A phenylalanine flanked by isoleucines formed an oily patch on the target, a DUF7674 family protein from Leptospira, with glutamates and histidines nearby. Facing this site was an 85-residue minibinder, altered round by round, with each variant made from the incumbent, the best design so far. Every gain, loss and tie described here, like every structure, was a computational estimate rather than a measurement.

Target sequence: MSSDFILFDDTGSSDALSKVLIKTFPNFQIFLNDSIFIEKKTAITVHGVFAEFSHYFIENFQKLTEEQLTELLNFIEDSFQSKFSNLNNAVCTCFLENLNDDTILNKLEIFLGKRTREYLQNL

Starting binder: SLSPEEEFEEFLKVRDRAKEKFEEILESDEDEEEKKRIIRRLRSFFSAAYNGVELYFKEEGDKELEEEAEKIHDALKDEFDEVLQ

This is the structural model for those sequences.
């Protein structure tokens, strides 16, 4: 059972998602801490986390390791089988659809799982 | 936990905050390219909030709130896109 299955519900899933992403991408913590769109009074959602992560990812892409890309794309592929529709919806609408740079997409090709590849091909 | 009407009201608050941030960015001393970079992040953040409530309203079968949220999203997104063109 993937760790995302155990950790996600609507009220706590953004915290669990952030921890998963920060474990693989420690500098994302700094990016989130600096966000002017996330306020203490308003809880961030899994959609908001992935929207911010997409900008972090694109801005830092050339510094990312193959291990980081493998772990991320495995997580993304697993989300297509998650019971929690909000997780996969956030992955698709707030991360995958923001990747419109051909250089990035070409380099990601070897890391894509079948469902992720199919989603990107049908955009 | 929240009802559809309560989720919609939370979305309206997000819309209002996004509009406030947009105006602050436009009035700031940042150069044009930095303003656009920040507005692209704001657009992504706002569209993320919309995608979340859209999914919720579809799952609840609340087509009226789904359509209203879409109109609100598209109106403010169009303002962002005009600056980013």
């Amino acid at each position: 059972m993937s760790s995302d299955f155990i950790l996600f519900d609507d009220t706590g899933s953004s915290d669990a998602l952030s921890k998963v992403l920060i474990k693989t991408f420690p500098n994302f913590q700094i990016f989130l801490n600096d966000s002017i769109f996330i306020e203490k009074k308003t809880a961030i959602t899994v959609h908001g986390v992935f929207a911010e992560f997409s900008h972090y990812f694109i801005e830092n892409f050339q510094k990312l390791t193959e291990e980081q890309l493998t772990e991320l794309l495995n997580f993304i592929e697993d989300s297509f089988q998650s019971k929690f529709s909000n997780l996969n919806n956030a992955v698709c609408t707030c991360f995958l659809e923001n990747l419109n740079d051909d250089t990035i997409l070409n380099k990601l090709e070897i890391f894509l799982g079948k469902r992720t590849r199919e989603y990107l091909q049908n955009l | 936990s929240l009802s559809p009407e309560e989720e919609f009201e939370e979305f309206l608050k997000v819309r209002d905050r996004a509009k406030e941030k947009f105006e602050e960015i436009l009035e700031s001393d940042e150069d044009e390219e930095e303003k656009k970079r920040i507005i692209r992040r704001l657009r992504s953040f706002f569209s993320a909030a919309y995608n979340g409530v859209e999914l919720y309203f579809k799952e609840e079968g609340d087509k009226e709130l789904e359509e209203e949220a879409e109109k609100i999203h598209d109106a403010l997104k169009d303002e962002f896109d005009e600056v980013l063109q």

## Round 1: Leu55

Swapping binder leucine 55 to threonine brought a large predicted loss. On the binder's second helix, the leucine had rested against target Asn86 and Asn89, and the variant could not be placed reliably. Threonine may have been too short to cover that surface.

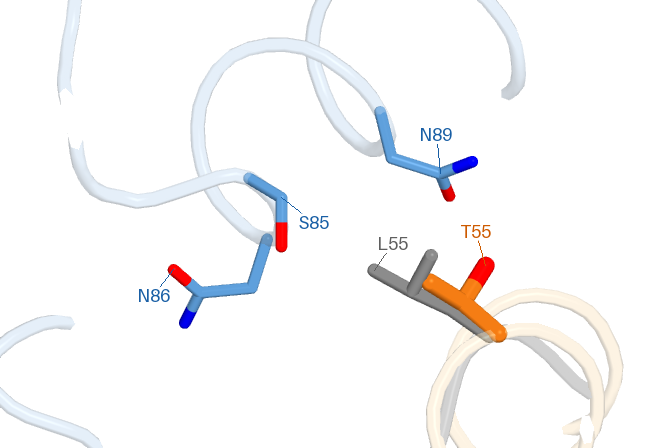
Leucine 55 to threonine, overlaid on the earlier pose near target Ser85, Asn86 and Asn89, with the old side chain gray, the new one orange and target residues blue. Throughout, dashed lines are the polar contacts of just the one model drawn; some don't hold up in repeat predictions, and the text doesn't count them.

## Round 2: Leu42

Changing leucine 42 to methionine, also on helix 2, ranked far lower. Both side chains touched the target's Phe37, the center of the oily patch, so the contacts did not explain the drop.

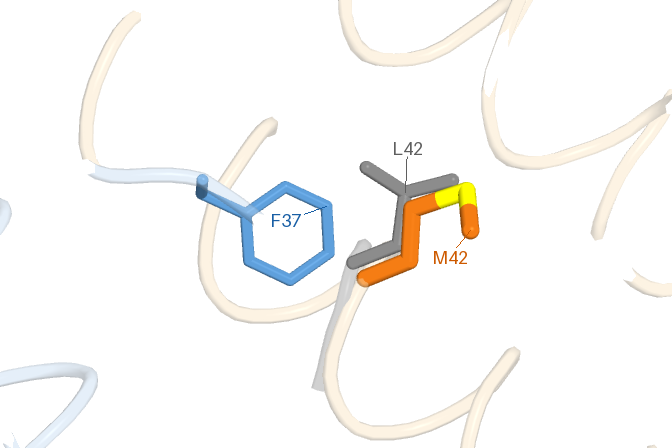
Leucine 42 to methionine, beside target Phe37.

## Round 3: Arg41

The swap of arginine 41 to methionine produced a large predicted loss. From helix 2, the arginine had lain against target Phe31, Phe37 and His55 and formed a salt bridge with Glu52. The variant had no dependable pose, perhaps because methionine offered a greasy chain without a polar tip for Glu52.

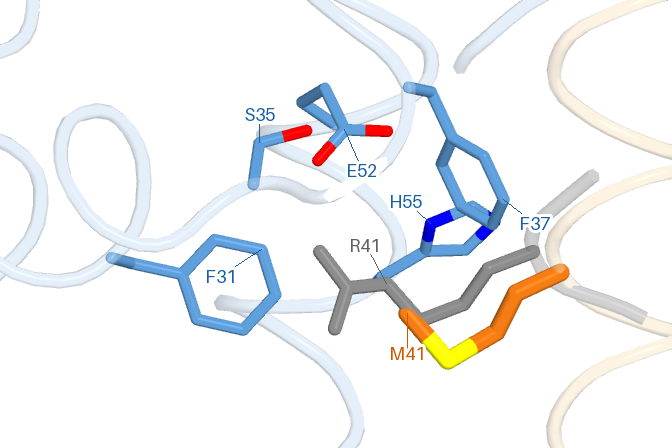
Arginine 41 to methionine, among target Phe31, Phe37, Glu52 and His55.

## Round 4: Arg17, Arg37 and Ala48

Together, arginine 17 to glutamate, arginine 37 to lysine and alanine 48 to leucine ranked far lower. Binder Arg17, on helix 1, had paired with target Glu39, while on helix 2, Arg37 had paired with target Glu59 and Ala48 had touched target His47. No clear docking emerged. Charge repulsion or crowding was plausible, but neither was tested separately.

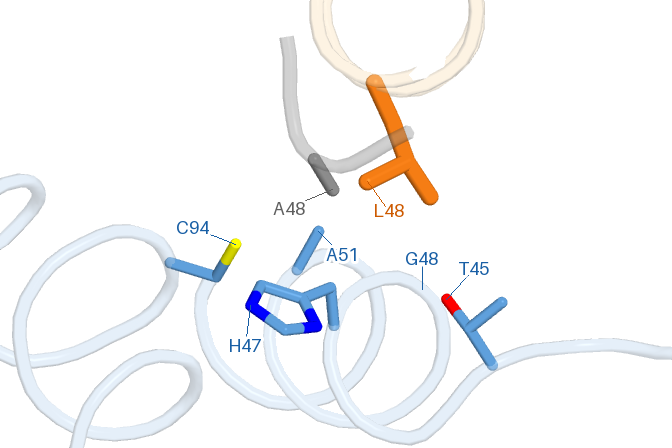
Alanine 48 to leucine, near target His47, Gly48 and Ala51.

## Round 5: Glu59

Shortening the binder's glutamate 59 to aspartate gave a predicted loss. The glutamate had reached from helix 2 to hydrogen-bond with target Ser85. Aspartate kept the charge but made no lasting contact, probably because it was one carbon shorter.

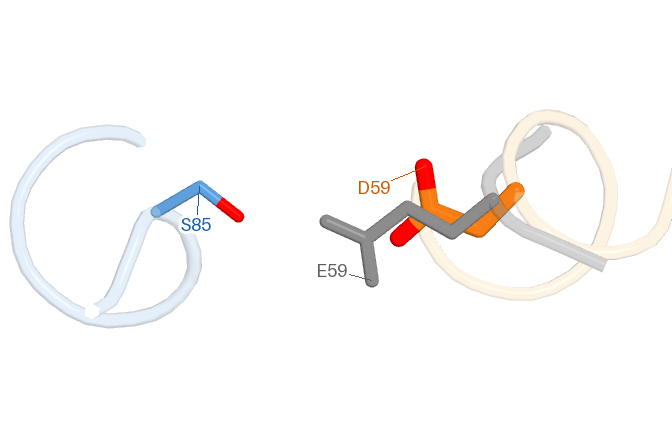
Glutamate 59 to aspartate, beside target Ser85.

## Round 6: Arg37, Arg41 and Phe45

Combining arginine 37 to asparagine, arginine 41 to tyrosine and phenylalanine 45 to isoleucine left the ranking about level, and the incumbent stayed. The salt bridge to target Glu59 disappeared, as did binder Asn51's packing against target Thr93. However, Tyr41 hydrogen-bonded to target Glu52, and Ile45 kept target Phe37 while trading Ile38 for Ala51 and Glu52.

On helix 1, binder Val14 and Arg17 also gained contact with target Phe37, and Arg17 bonded to the backbone of target Ile36. These additions may have offset the losses.

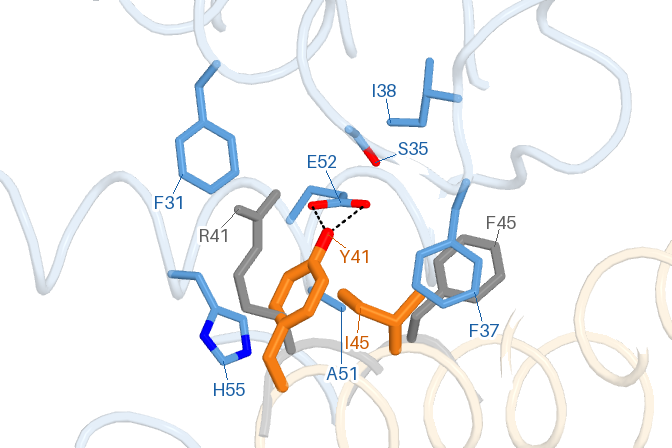
Arginine 41 to tyrosine and phenylalanine 45 to isoleucine, near target Phe37, Glu52 and His55.

## Round 7: Arg41

With arginine 41 changed to asparagine, the design ranked far lower. Its placement became uncertain. Although polar, asparagine probably lacked the reach to engage target Glu52 and the surrounding rings.

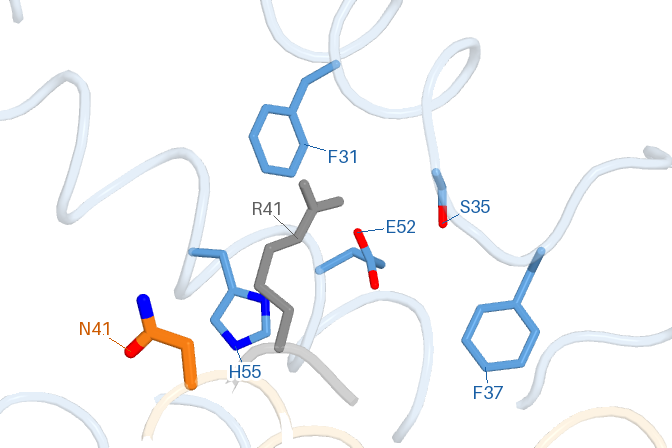
Arginine 41 to asparagine, among target Phe31, Phe37, Glu52 and His55.

## Round 8: Gly52

Turning glycine 52 to serine yielded a predicted gain and a new incumbent. Glycine, on helix 2, had only grazed target His47, whereas serine settled against it. The small side chain may have filled a gap, and replacing flexible glycine may also have steadied the helix.

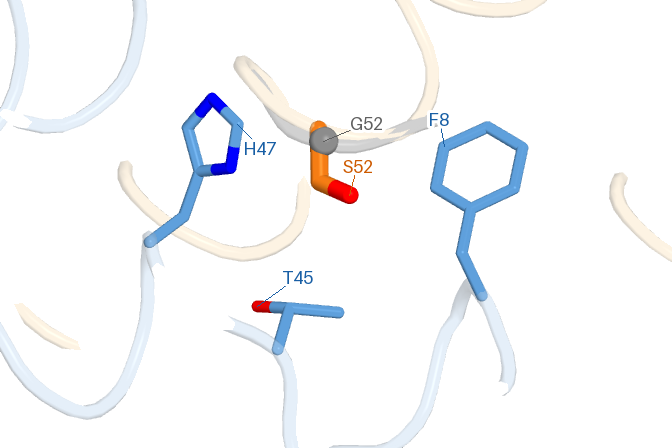
Glycine 52 to serine, near target Phe8, Thr45 and His47.

## Round 9: Lys21, Val53 and Tyr56

Lysine 21 to aspartate, valine 53 to lysine and tyrosine 56 to proline added up to a large predicted loss. Lys21, on helix 1, had brushed target Ile36, and the other two had made no regular contact. The variant found no convincing pose. Proline could have disrupted helix 2, though its effect was not isolated.

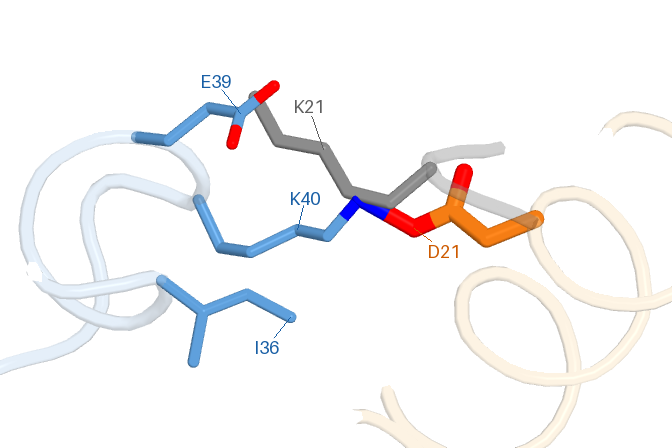
Lysine 21 to aspartate, near target Ile36, Glu39 and Lys40.

## Round 10: Glu7

On helix 1, glutamate 7 to phenylalanine ranked far lower. Neither residue touched the target consistently, leaving the result unexplained by contacts.

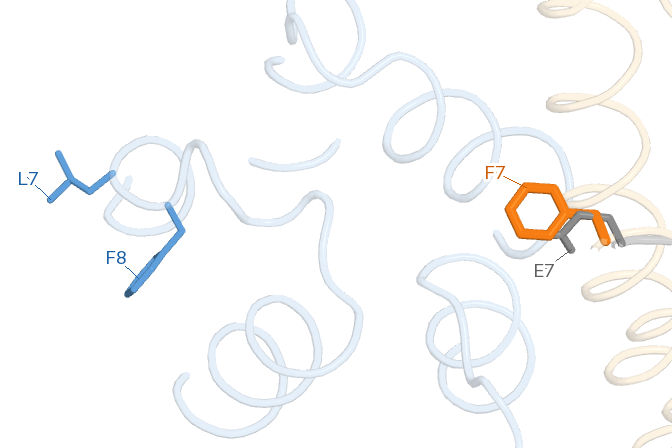
Glutamate 7 to phenylalanine, with target Leu7 and Phe8.

## Round 11: Arg41

Swapping arginine 41 to valine led to a steep predicted loss. The complex could no longer be modelled with confidence. Short, branched and nonpolar, valine presumably replaced neither the salt bridge to target Glu52 nor the packing against the nearby rings.

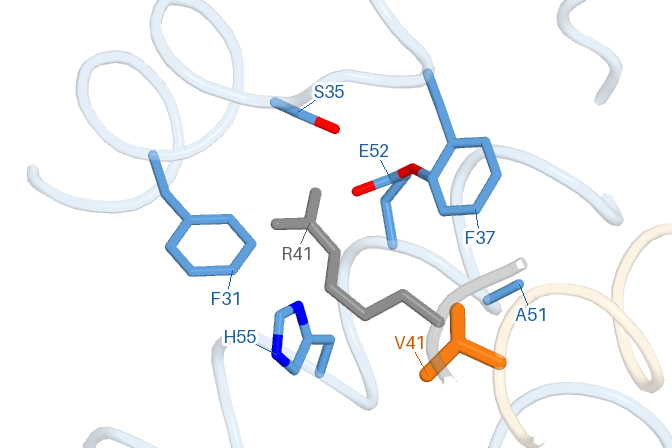
Arginine 41 to valine, among target Phe31, Phe37, Glu52 and His55.

## Round 12: Ile38

Isoleucine 38 to methionine was roughly a tie and was not kept. At this helix 2 position, both side chains merely skimmed target Ile36 and Phe37, so there was probably little to gain or lose.

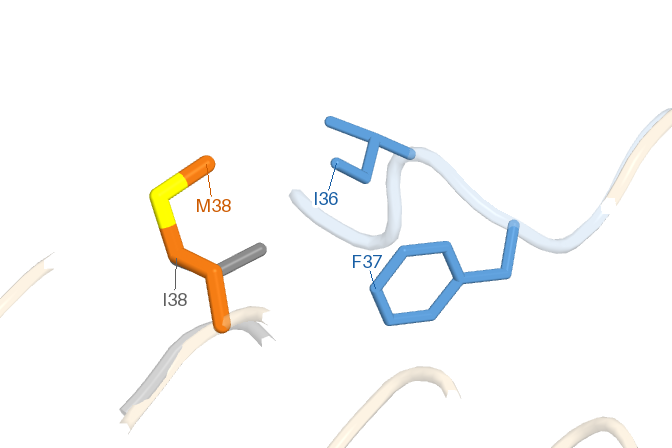
Isoleucine 38 to methionine, beside target Ile36 and Phe37.

## Round 13: Ser44

Changing serine 44 to aspartate ranked higher, and the variant became the incumbent. Both residues leaned from helix 2 against target His55 and hydrogen-bonded to it. With the contacts unchanged, one possible explanation was that a carboxylate made a better partner for histidine than a hydroxyl did.

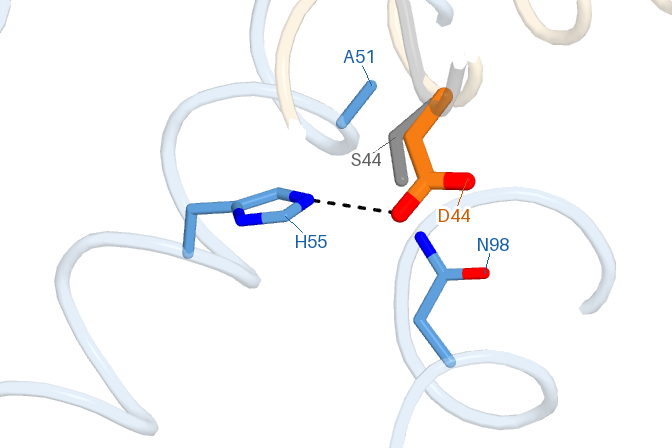
Serine 44 to aspartate, near target Ala51, His55 and Asn98.

## Round 14: Lys21, Asp44 and Phe45

The combination of lysine 21 to arginine, aspartate 44 to glutamine and phenylalanine 45 to valine ranked far lower. Arg21 made fuller contact with target Ile36, but Gln44 left target His55 for Asn98. Val45 kept target Phe37 and Glu52 and picked up Ile36, while losing Ile38, Ile44 and Gly48. Either the missing hydrogen bond or the missing ring could have contributed.

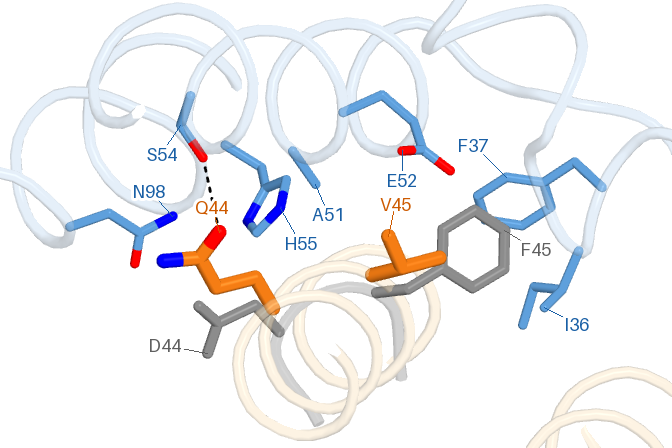
Phenylalanine 45 to valine and aspartate 44 to glutamine, near target Phe37, His55 and Asn98.

## Round 15: Arg17, Leu42 and Asn51

Arginine 17 to asparagine, leucine 42 to asparagine and asparagine 51 to lysine gave a predicted gain, and all three were carried forward. Asn17 gave up the salt bridge to target Glu39, retained a hydrogen bond to Thr42 and met Lys40. Asn42 left target Phe37 and scarcely reached Ile36. Lys51, on helix 2, stayed against target Thr93 without the earlier hydrogen bond. These mostly subtractive changes did not account for the gain, and no single swap could be credited.

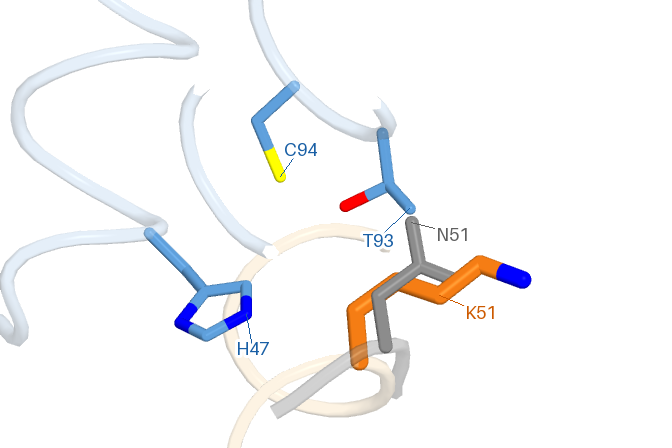
Asparagine 51 to lysine, near target His47, Thr93 and Cys94.

## Round 16: Ala48

Enlarging alanine 48 to phenylalanine caused a large predicted loss. Alanine had sat against target His47, and the variant had no trustworthy placement. The ring was probably too bulky, a reading consistent with the leucine in round 4.

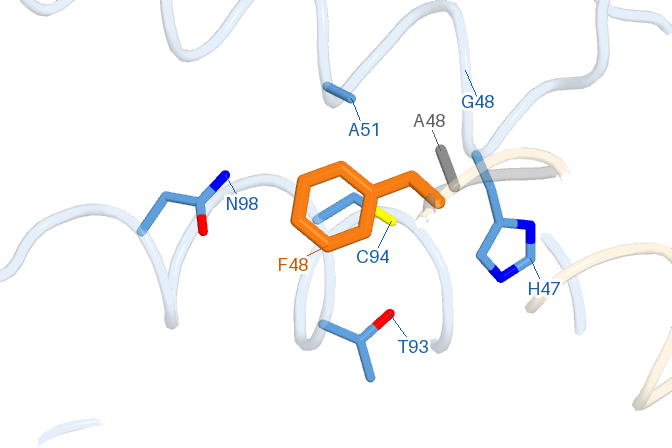
Alanine 48 to phenylalanine, near target His47, Gly48 and Cys94.

## Round 17: Arg41

Arginine 41 to glutamine ranked lower. Glutamine touched target Phe37 and His55 but lost the Glu52 salt bridge and the hydrogen bond that arginine by then made to Phe31's backbone. A new hydrogen bond from binder Asn17 to target Glu39 apparently did not compensate.

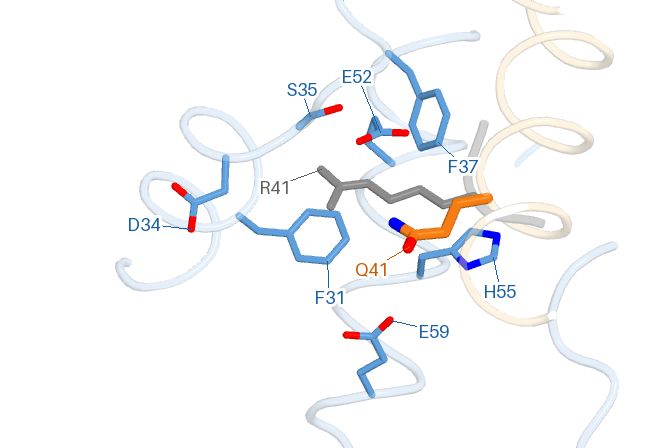
Arginine 41 to glutamine, among target Phe31, Phe37, Glu52 and His55.

## Round 18: Arg37, Arg41 and Phe45

Swapping arginine 37 to phenylalanine, arginine 41 to isoleucine and phenylalanine 45 to tyrosine resulted in a large predicted loss. The salt bridges to target Glu59 and Glu52 vanished, although Ile41 touched target Phe37 and His55. Tyr45 met only target Phe37 and Ile38, a narrower footprint than before. Unlike in round 6, position 41 offered Glu52 no polar partner, which may help explain the difference.

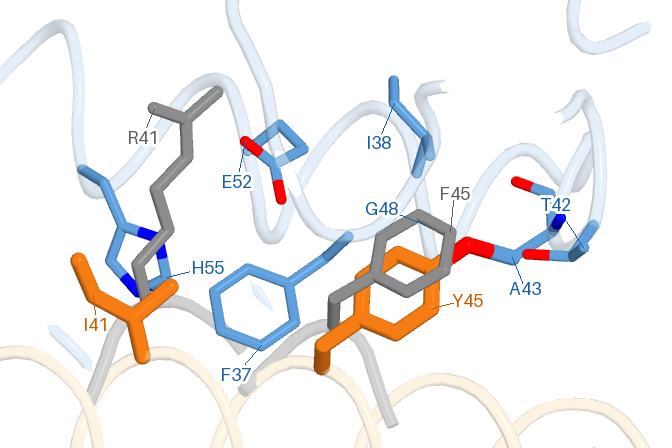
Phenylalanine 45 to tyrosine and arginine 41 to isoleucine, near target Phe37, Ile38, Glu52 and His55.

## The resulting design

The round 15 design was the overall best, ranking far higher than the start, with a confidently predicted interface. It carried glycine 52 to serine, serine 44 to aspartate, arginine 17 to asparagine, leucine 42 to asparagine and asparagine 51 to lysine.

Final binder: SLSPEEEFEEFLKVRDNAKEKFEEILESDEDEEEKKRIIRRNRDFFSAAYKSVELYFKEEGDKELEEEAEKIHDALKDEFDEVLQ

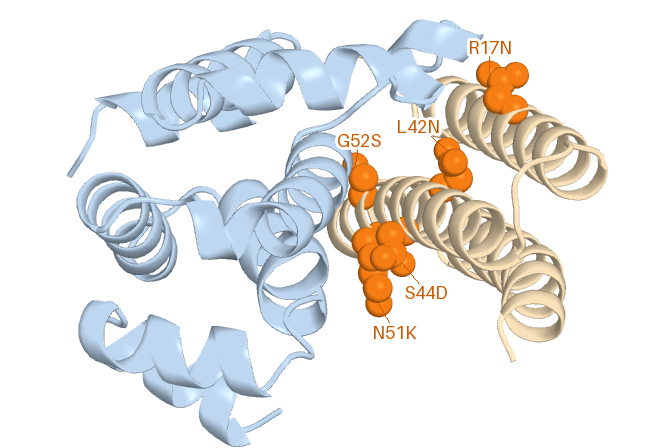
The final complex, with the target pale blue, the binder pale orange and side chains that differ from the start as orange spheres.

## What this target wanted

The predictions favored an interface carried by helix 2. Binder position 41 did best with a long side chain able to bond to target Glu52: arginine beat every single replacement tried, and tyrosine tied in combination. Phe45 spread across target Phe37 and its neighbors, while Asp44 suited target His55, and small Ala48 and Ser52 suited target His47. Farther along, the binder's Leu55 and Glu59 had the reach for target Asn86, Asn89 and Ser85.

Around this core, binder Arg37 paired with target Glu59. On helix 1, Lys21 paired with target Glu39, Glu20 and Glu24 with target Lys40, and Asn17 with target Thr42, though none of these pairings was tested alone. The predictions argued against short or nonpolar residues at binder position 41, bulk at 48 and shorter side chains at 55 and 59, and, for reasons the contacts did not reveal, against methionine at 42 and phenylalanine at 7.